# Fitting a minibinder to a DUF3846 surface

The surface this minibinder covered, on a DUF3846 domain-containing protein from Bacteroidota, was built from a short helix, several strands and nearby loops. Hydrophobic side chains lined much of it, with polar and charged residues alongside. All structures and binding outcomes here were computed, and none was checked by experiment.

Target sequence: MTELLKIDPYLEKVYPVDIDGSLVDVCRQIGARRLTIAGQQSIGIDDCSDAAYCDDEALYTEPLPPAFRLRTTGHIIYGCSLWHRVTQEGRLQAPAWTQSDLTTQVEFLGFIPLASAQANRSMLDDESFPLEEPEED

Starting binder: SDFKMSKKQRRKDVKQGKEIIEIAQKGGEFSKEQIDILNALAFGLIAQDDLNKEDKRVLRDIERVLLAQ

Predicted starting complex, target first:
């Protein structure tokens, strides 16, 4: 069992949860079928960081889940998330931040209208332009 | 020294994951060891910011397979 911190925008709370180390349990805990990482935070001088597992398909979910903002990065994340330590070893690992630390950094936003949510999604994911724009001449 | 081994290890792990997925698609069920391998590979891939198209497809297939269990 690995203790992670759940950010629950439905309850507007941050609280610990025990995960059995499986992707299935992570997905079940937050209601996701496809995971992504968001809100990565550097921890100290080393290349250690914490981040949220979140639902990669949250914006395509009906009804649209409520959201929160991470104050340190300004990222807006939709639905429940699991705060964890980022590893490249393929292990589920407890976060460095405490529940108190994370609570201080989470701003709950409630339910955001779909149009605003889609605009926010585009801003966060837009590292490059889509190829859908017509070429001139 | 570890950067080259990390990339080489990812290619090996992805190849192993594809082989496990293909065997199961032919009507087999996953053993506990195979599930553990896929689970570790998924978490490792999710943590990376430099996945190619093949890696992303393998990750999606792993997620689908594990959640169907």
């Amino acid at each position: 069992m690995t203790e992670l911190l759940k950010i629950d925008p439905y309850l507007e709370k941050v609280y610990p949860v025990d995960i059995d180390g499986s992707l299935v349990d992570v997905c079940r805990q937050i209601g996701a079928r496809r995971l992504t990482i968001a809100g990565q935070q550097s921890i100290g001088i080393d290349d250690c960081s914490d981040a949220a597992y979140c639902d990669d398909e949250a914006l395509y979910t009906e009804p649209l889940p409520p959201a929160f903002r991470l104050r340190t990065t300004g990222h807006i994340i939709y639905g429940c998330s699991l705060w964890h330590r980022v590893t490249q070893e393929g292990r589920l690992q407890a976060p460095a931040w405490t529940q108190s630390d994370l609570t201080t950094q989470v701003e709950f936003l409630g339910f955001i209208p779909l149009a605003s949510a889609q605009a926010n999604r585009s801003m966060l994911d837009d590292e490059s332009f889509p190829l859908e724009e017509p070429e001139e001449d | 020294s570890d950067f080259k081994m990390s990339k080489k290890q990812r290619r090996k792990d992805v190849k192993q994951g594809k082989e496990i997925i293909e065997i199961a698609q032919k009507g087999g069920e996953f053993s506990k060891e195979q599930i553990d391998i896929l689970n570790a590979l998924a978490f490792g891939l999710i943590a990376q910011d430099d996945l190619n198209k093949e890696d992303k497809r393998v990750l999606r297939d792993i997620e689908r397979v594990l959640l169907a269990q």

The binder met this surface with its second and third helices. Each variant was compared with its parent, the best design up to that point.

## Where the helices met the target

L67Y replaced a leucine on binder helix 3 that lay against the target's V24, C27 and R33. The mutation greatly weakened predicted binding. No reliable bound arrangement emerged, but tyrosine was plausibly too bulky for a spot that suited leucine.

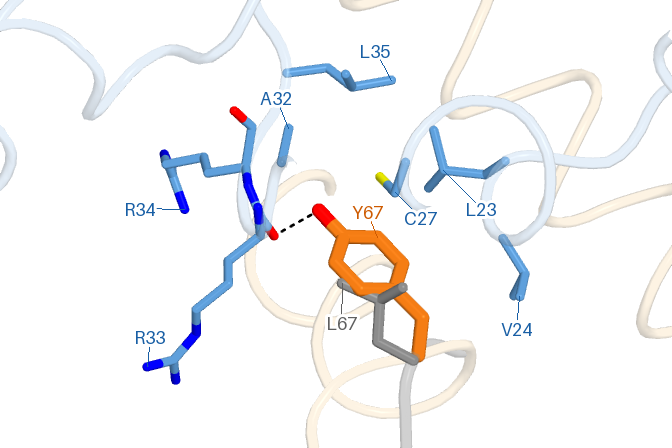
L67Y near target V24, C27 and R33, with the old side chain in gray, the new one in orange and target residues in blue. Only one of the repeated predictions is pictured each time, with dashes for its possible hydrogen bonds; only those that persist from model to model count as bonds in the text.

I46Q changed a helix 2 isoleucine that touched the target's L35, I37 and Y53. Relative to the parent, it sharply weakened the modelled association. The binder could not be placed with confidence, perhaps because these hydrophobic neighbors offered a polar amide little in return for shedding water.

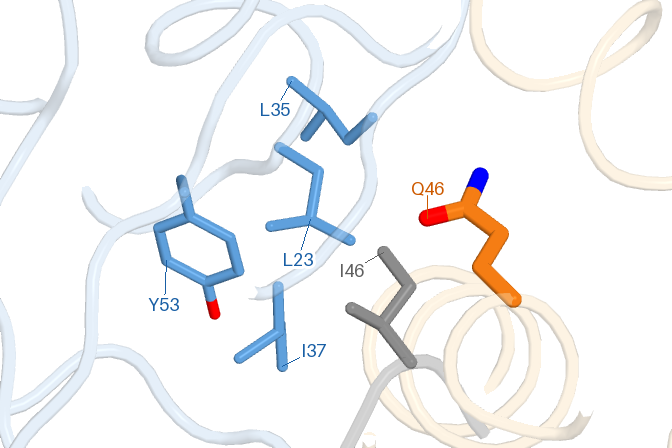
I46Q beside target L23, L35, I37 and Y53.

F43K swapped out the helix 2 ring nestled among the target's S22, L23, V26, Y53, G90 and L92. Introducing it caused a large drop in predicted affinity. The new contacts were uncertain, though losing aromatic packing and burying a charge probably both carried a cost.

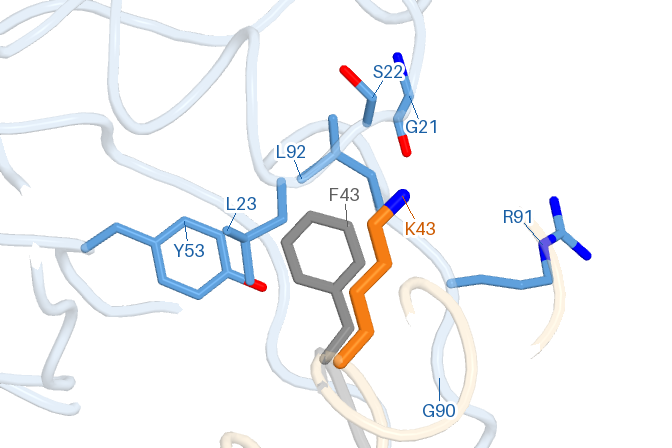
F43K overlaid on the parent's pose, near target L23, Y53 and L92.

A42L enlarged a helix 2 alanine that only grazed the target's L23. The computed interaction lost much of its strength against the parent, and no dependable complex resulted. There may have been too little room for a branched side chain.

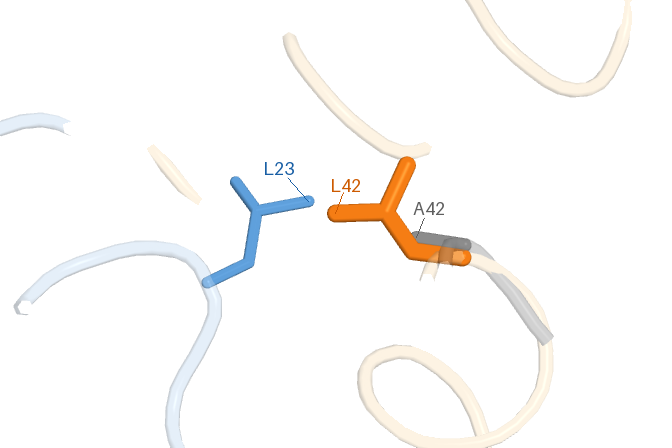
A42L overlaid on the parent's pose, beside target L23.

E63R reversed the charge of a helix 3 glutamate that touched the target's L23 and R34 and hydrogen-bonded to its L35 backbone. The prediction was strongly unfavorable, with no well-defined binding position. Arginine probably could not replace glutamate as a hydrogen-bond acceptor, and target R34 may have repelled it.

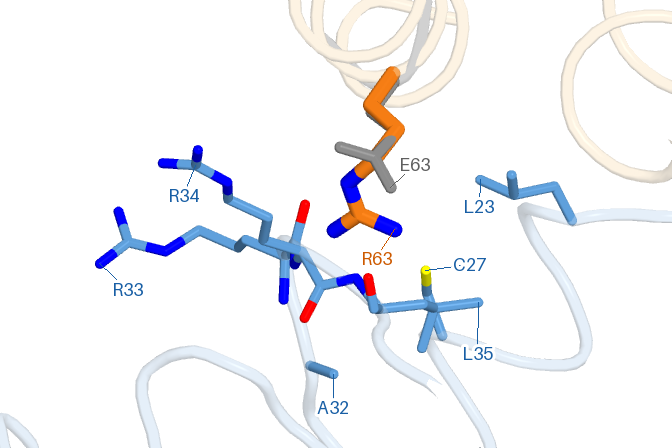
E63R overlaid on the parent's pose, near target R33, R34 and L35.

F43Y added a hydroxyl to the binder ring seated among target residues including L23, V26 and Y53. It weakened predicted binding severely. The binder shifted, and the tyrosine hydrogen-bonded to the target backbone at G21, S22 and L23 while losing contact with V26. Accommodating the hydroxyl may have cost this parent more than the new bonds returned.

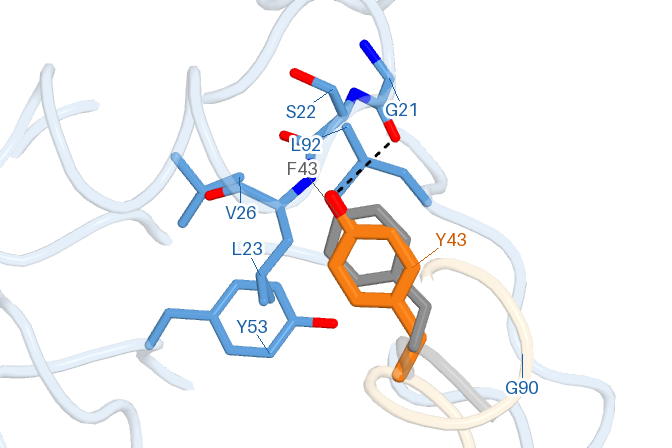
F43Y among target G21, S22, L23, V26 and Y53.

A47S altered a helix 2 alanine in light contact with the target's I37, V86 and T87. Compared with the parent, the modelled association was far weaker, and the binder's placement was uncertain. Such faint original contacts hardly explained the loss, although an unpaired hydroxyl near hydrophobic groups could have contributed.

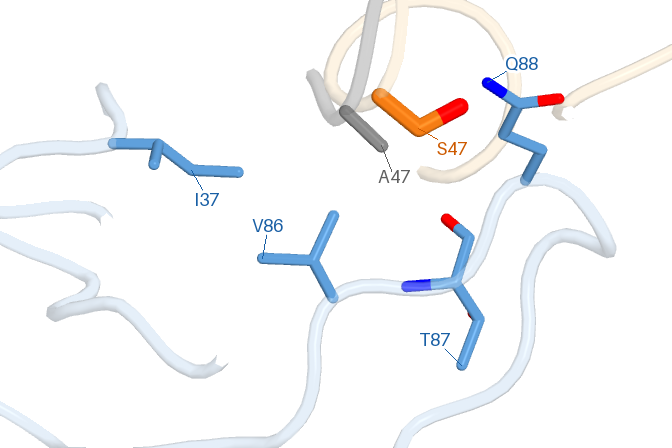
A47S overlaid on the parent's pose, near target I37, V86 and T87.

E63D shortened the binder glutamate that reached the target's L23, R34 and L35 backbone, while keeping its charge. Introducing it greatly decreased predicted affinity, leaving no trustworthy bound structure. Negative charge alone was apparently insufficient, and glutamate's extra reach may have been needed for the backbone hydrogen bond.

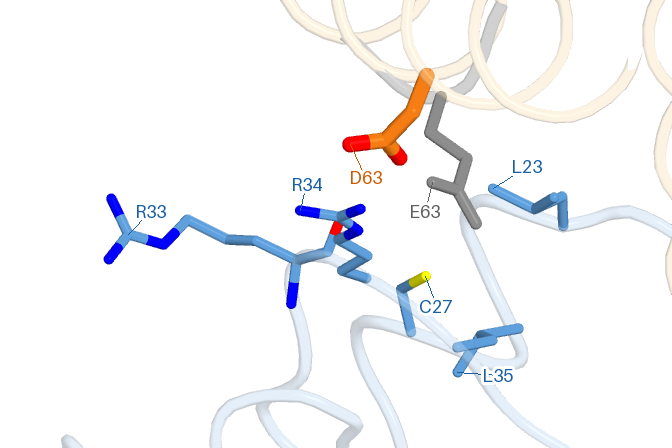
E63D overlaid on the parent's pose, near target L23, R34 and L35.

## The charged edges

R64D, still made on the starting design, reversed the charge of a helix 3 arginine with no consistent target contact. The computed interaction gained strength, and this variant became the parent.

The aspartate formed salt bridges with the target's R33 and R34, suggesting that attraction had replaced repulsion. The binder also shifted: its E63 gained a salt bridge and its R60 a backbone hydrogen bond to target R34, while its L66 met target L23. Binder N39 lost its hydrogen bond to target G21, and binder F43 lost contact with target G90.

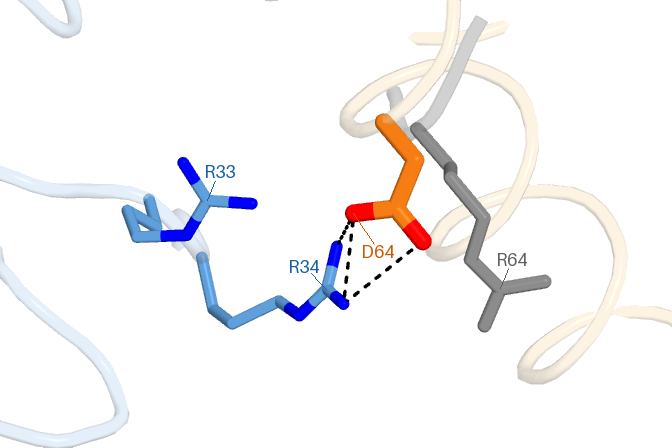
R64D beside target R33 and R34.

G44K put a lysine in place of a helix 2 glycine that had no lasting contact with the target. The predicted effect was favorable, so the next parent carried R64D+G44K.

The lysine rested against the target's E89 and G90. Binder F3 gained contact with target T87 and binder A40 with target G90. Binder N39 recovered its bond to target G21, although binder I46 lost target I37. Added packing, a steadier helix and attraction to the acidic E89 could all have helped, though no salt bridge appeared there.

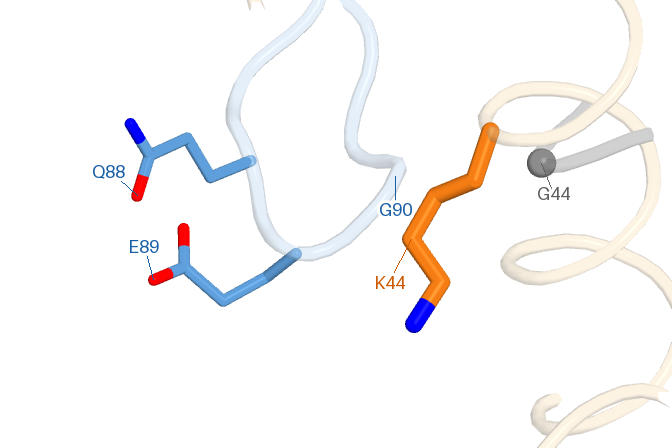
G44K beside target Q88, E89 and G90.

## The N-terminal loop and the aromatic pocket

D2L replaced an aspartate in the binder's N-terminal loop that touched the target's C48 and S49. It had essentially no effect on predicted binding. The leucine instead met target I37, Q40 and A51, apparently trading one set of contacts for another of similar value.

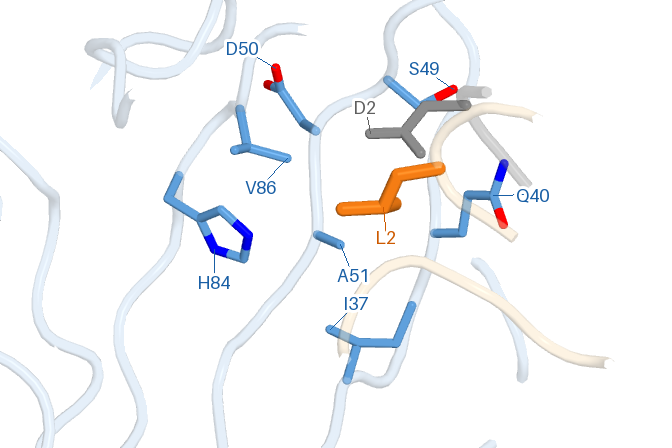
D2L near target I37, Q40, S49 and A51.

F43Y was next made on the R64D+G44K parent, where the ring touched the target's S22, L23, V26, Y53, G90 and L92. Relative to this parent, the modelled association was about the same. Tyrosine again hydrogen-bonded to the target backbone at G21, S22 and L23, and now also touched V86. The added edge contacts may have helped the binder tolerate a mutation that had been very costly in the starting design.

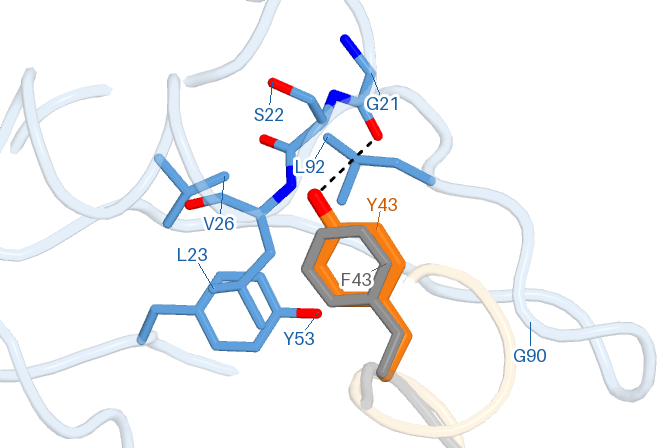
F43Y near target G21, S22, L23, Y53 and L92.

F43W put a larger ring in place of the same phenylalanine, between the target's L23, Y53 and L92. Introducing it decreased predicted affinity. Tryptophan hydrogen-bonded to the target's G21 backbone and reached L35, but gave up target G90 and L92, and binder A40 also lost G90. The bulkier ring probably fitted that side of the pocket poorly, outweighing new contacts from binder D2 to target S49 and binder I46 to target I37.

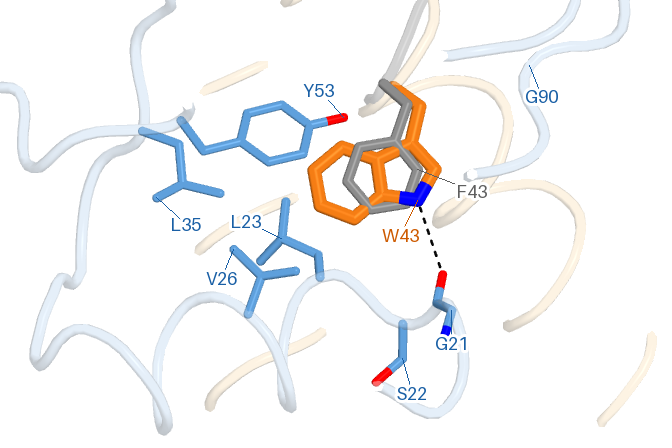
F43W among target G21, L23, L35, Y53 and G90.

D2N removed the charge from the binder aspartate lying against target C48 and S49. The computed interaction kept roughly the parent's strength. Asparagine made no persistent target contact, which suggested that this position contributed little.

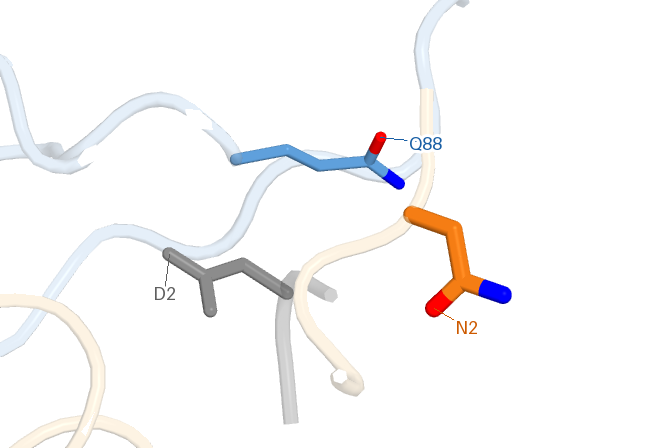
D2N near target Q88, with the parent overlaid on the variant's pose.

S1T added a methyl group to the binder's first residue, which made a backbone hydrogen bond to target Q40. The predicted effect was neutral. Threonine only brushed target Q40 and S49, while binder I46 regained target I37. A hydrogen bond at a presumably mobile chain end may have been worth little.

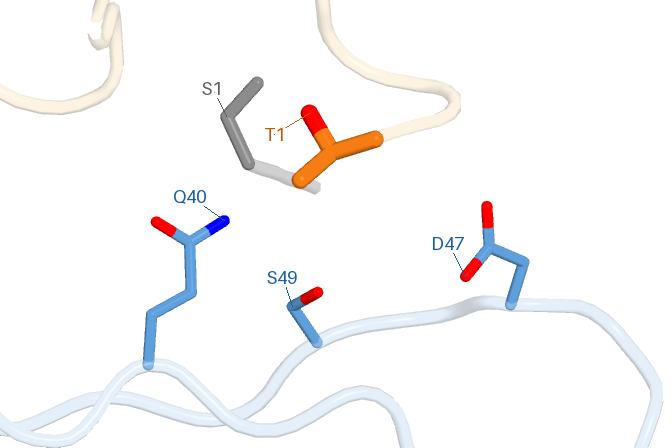
S1T near target Q40, D47 and S49.

## The hydrophobic face of helix 2

I46Y replaced the binder isoleucine that, in this parent, touched the target's L35, T36 and Y53. It made no appreciable difference to predicted binding. Tyrosine lay against target L23, L35, I37 and Y53. Binder R60 gained a hydrogen bond to the target's L35 backbone, while binder N39 lost its bond to target G21. The ring likely supplied hydrophobic surface that glutamine had lacked, although the two were tested on different parents.

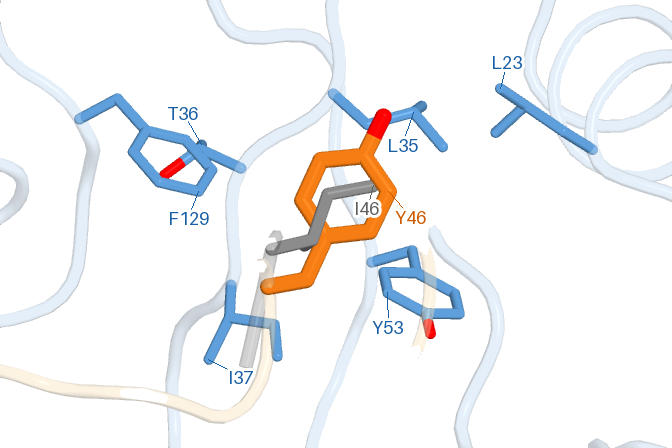
I46Y among target L23, L35, T36, I37 and Y53.

A42G removed the binder methyl group that skimmed target L23. Relative to the parent, it left the modelled association about unchanged. Glycine still grazed L23, while binder D2, F3 and L66 lost contact with target S49, T87 and L23, respectively. Taken with A42L, this suggested that staying small mattered more here than packing.

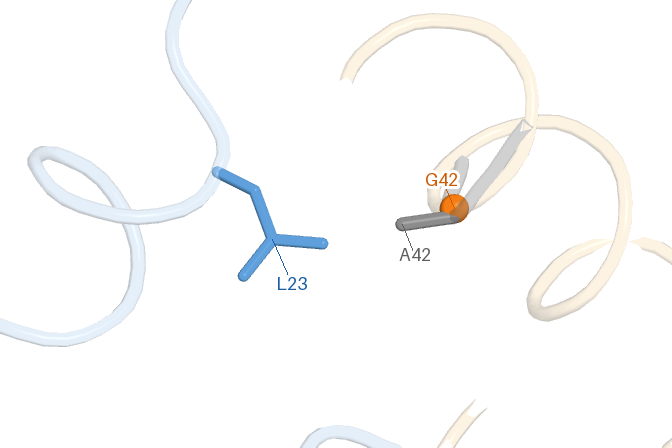
A42G beside target L23.

## What this surface asked of a binder

The best design was R64D+G44K, whose confidently modelled interface was predicted to bind far better than that of the starting design.

Final binder: SDFKMSKKQRRKDVKQGKEIIEIAQKGGEFSKEQIDILNALAFKLIAQDDLNKEDKRVLRDIEDVLLAQ

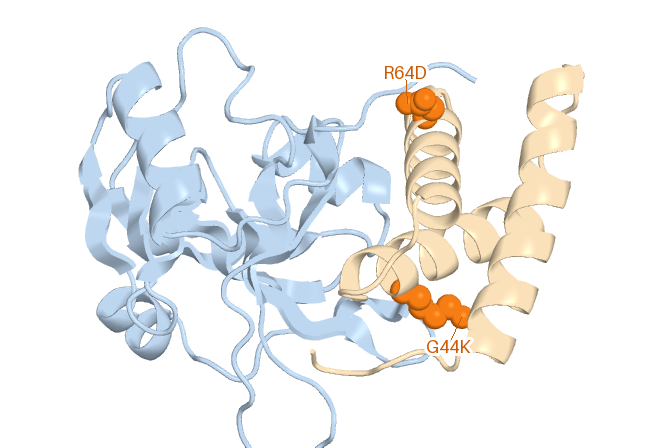
The final complex, with the target in pale blue, the binder in pale orange and the R64D and G44K side chains as orange spheres.

The predictions favored a hydrophobic center on the binder: phenylalanine at 43, isoleucine or tyrosine at 46, and leucine at 67. Tyrosine at 43 was tolerated only in the R64D+G44K background. Small residues suited the neighboring positions, with alanine or glycine at 42 and alanine at 47. Binder N39 hydrogen-bonded to the target backbone, but was never varied.

Around that center, the models preferred glutamate at binder position 63 and aspartate at 64, facing the target's R33 and R34 patch, and lysine at 44, against the target's E89 and G90 loop. The mutations tried at binder positions 1 and 2 mattered little.

The computed results argued against lysine or tryptophan at binder position 43, glutamine at 46, serine at 47, added bulk at 42 or 67, a shorter acid at 63, and arginine at 63 or 64.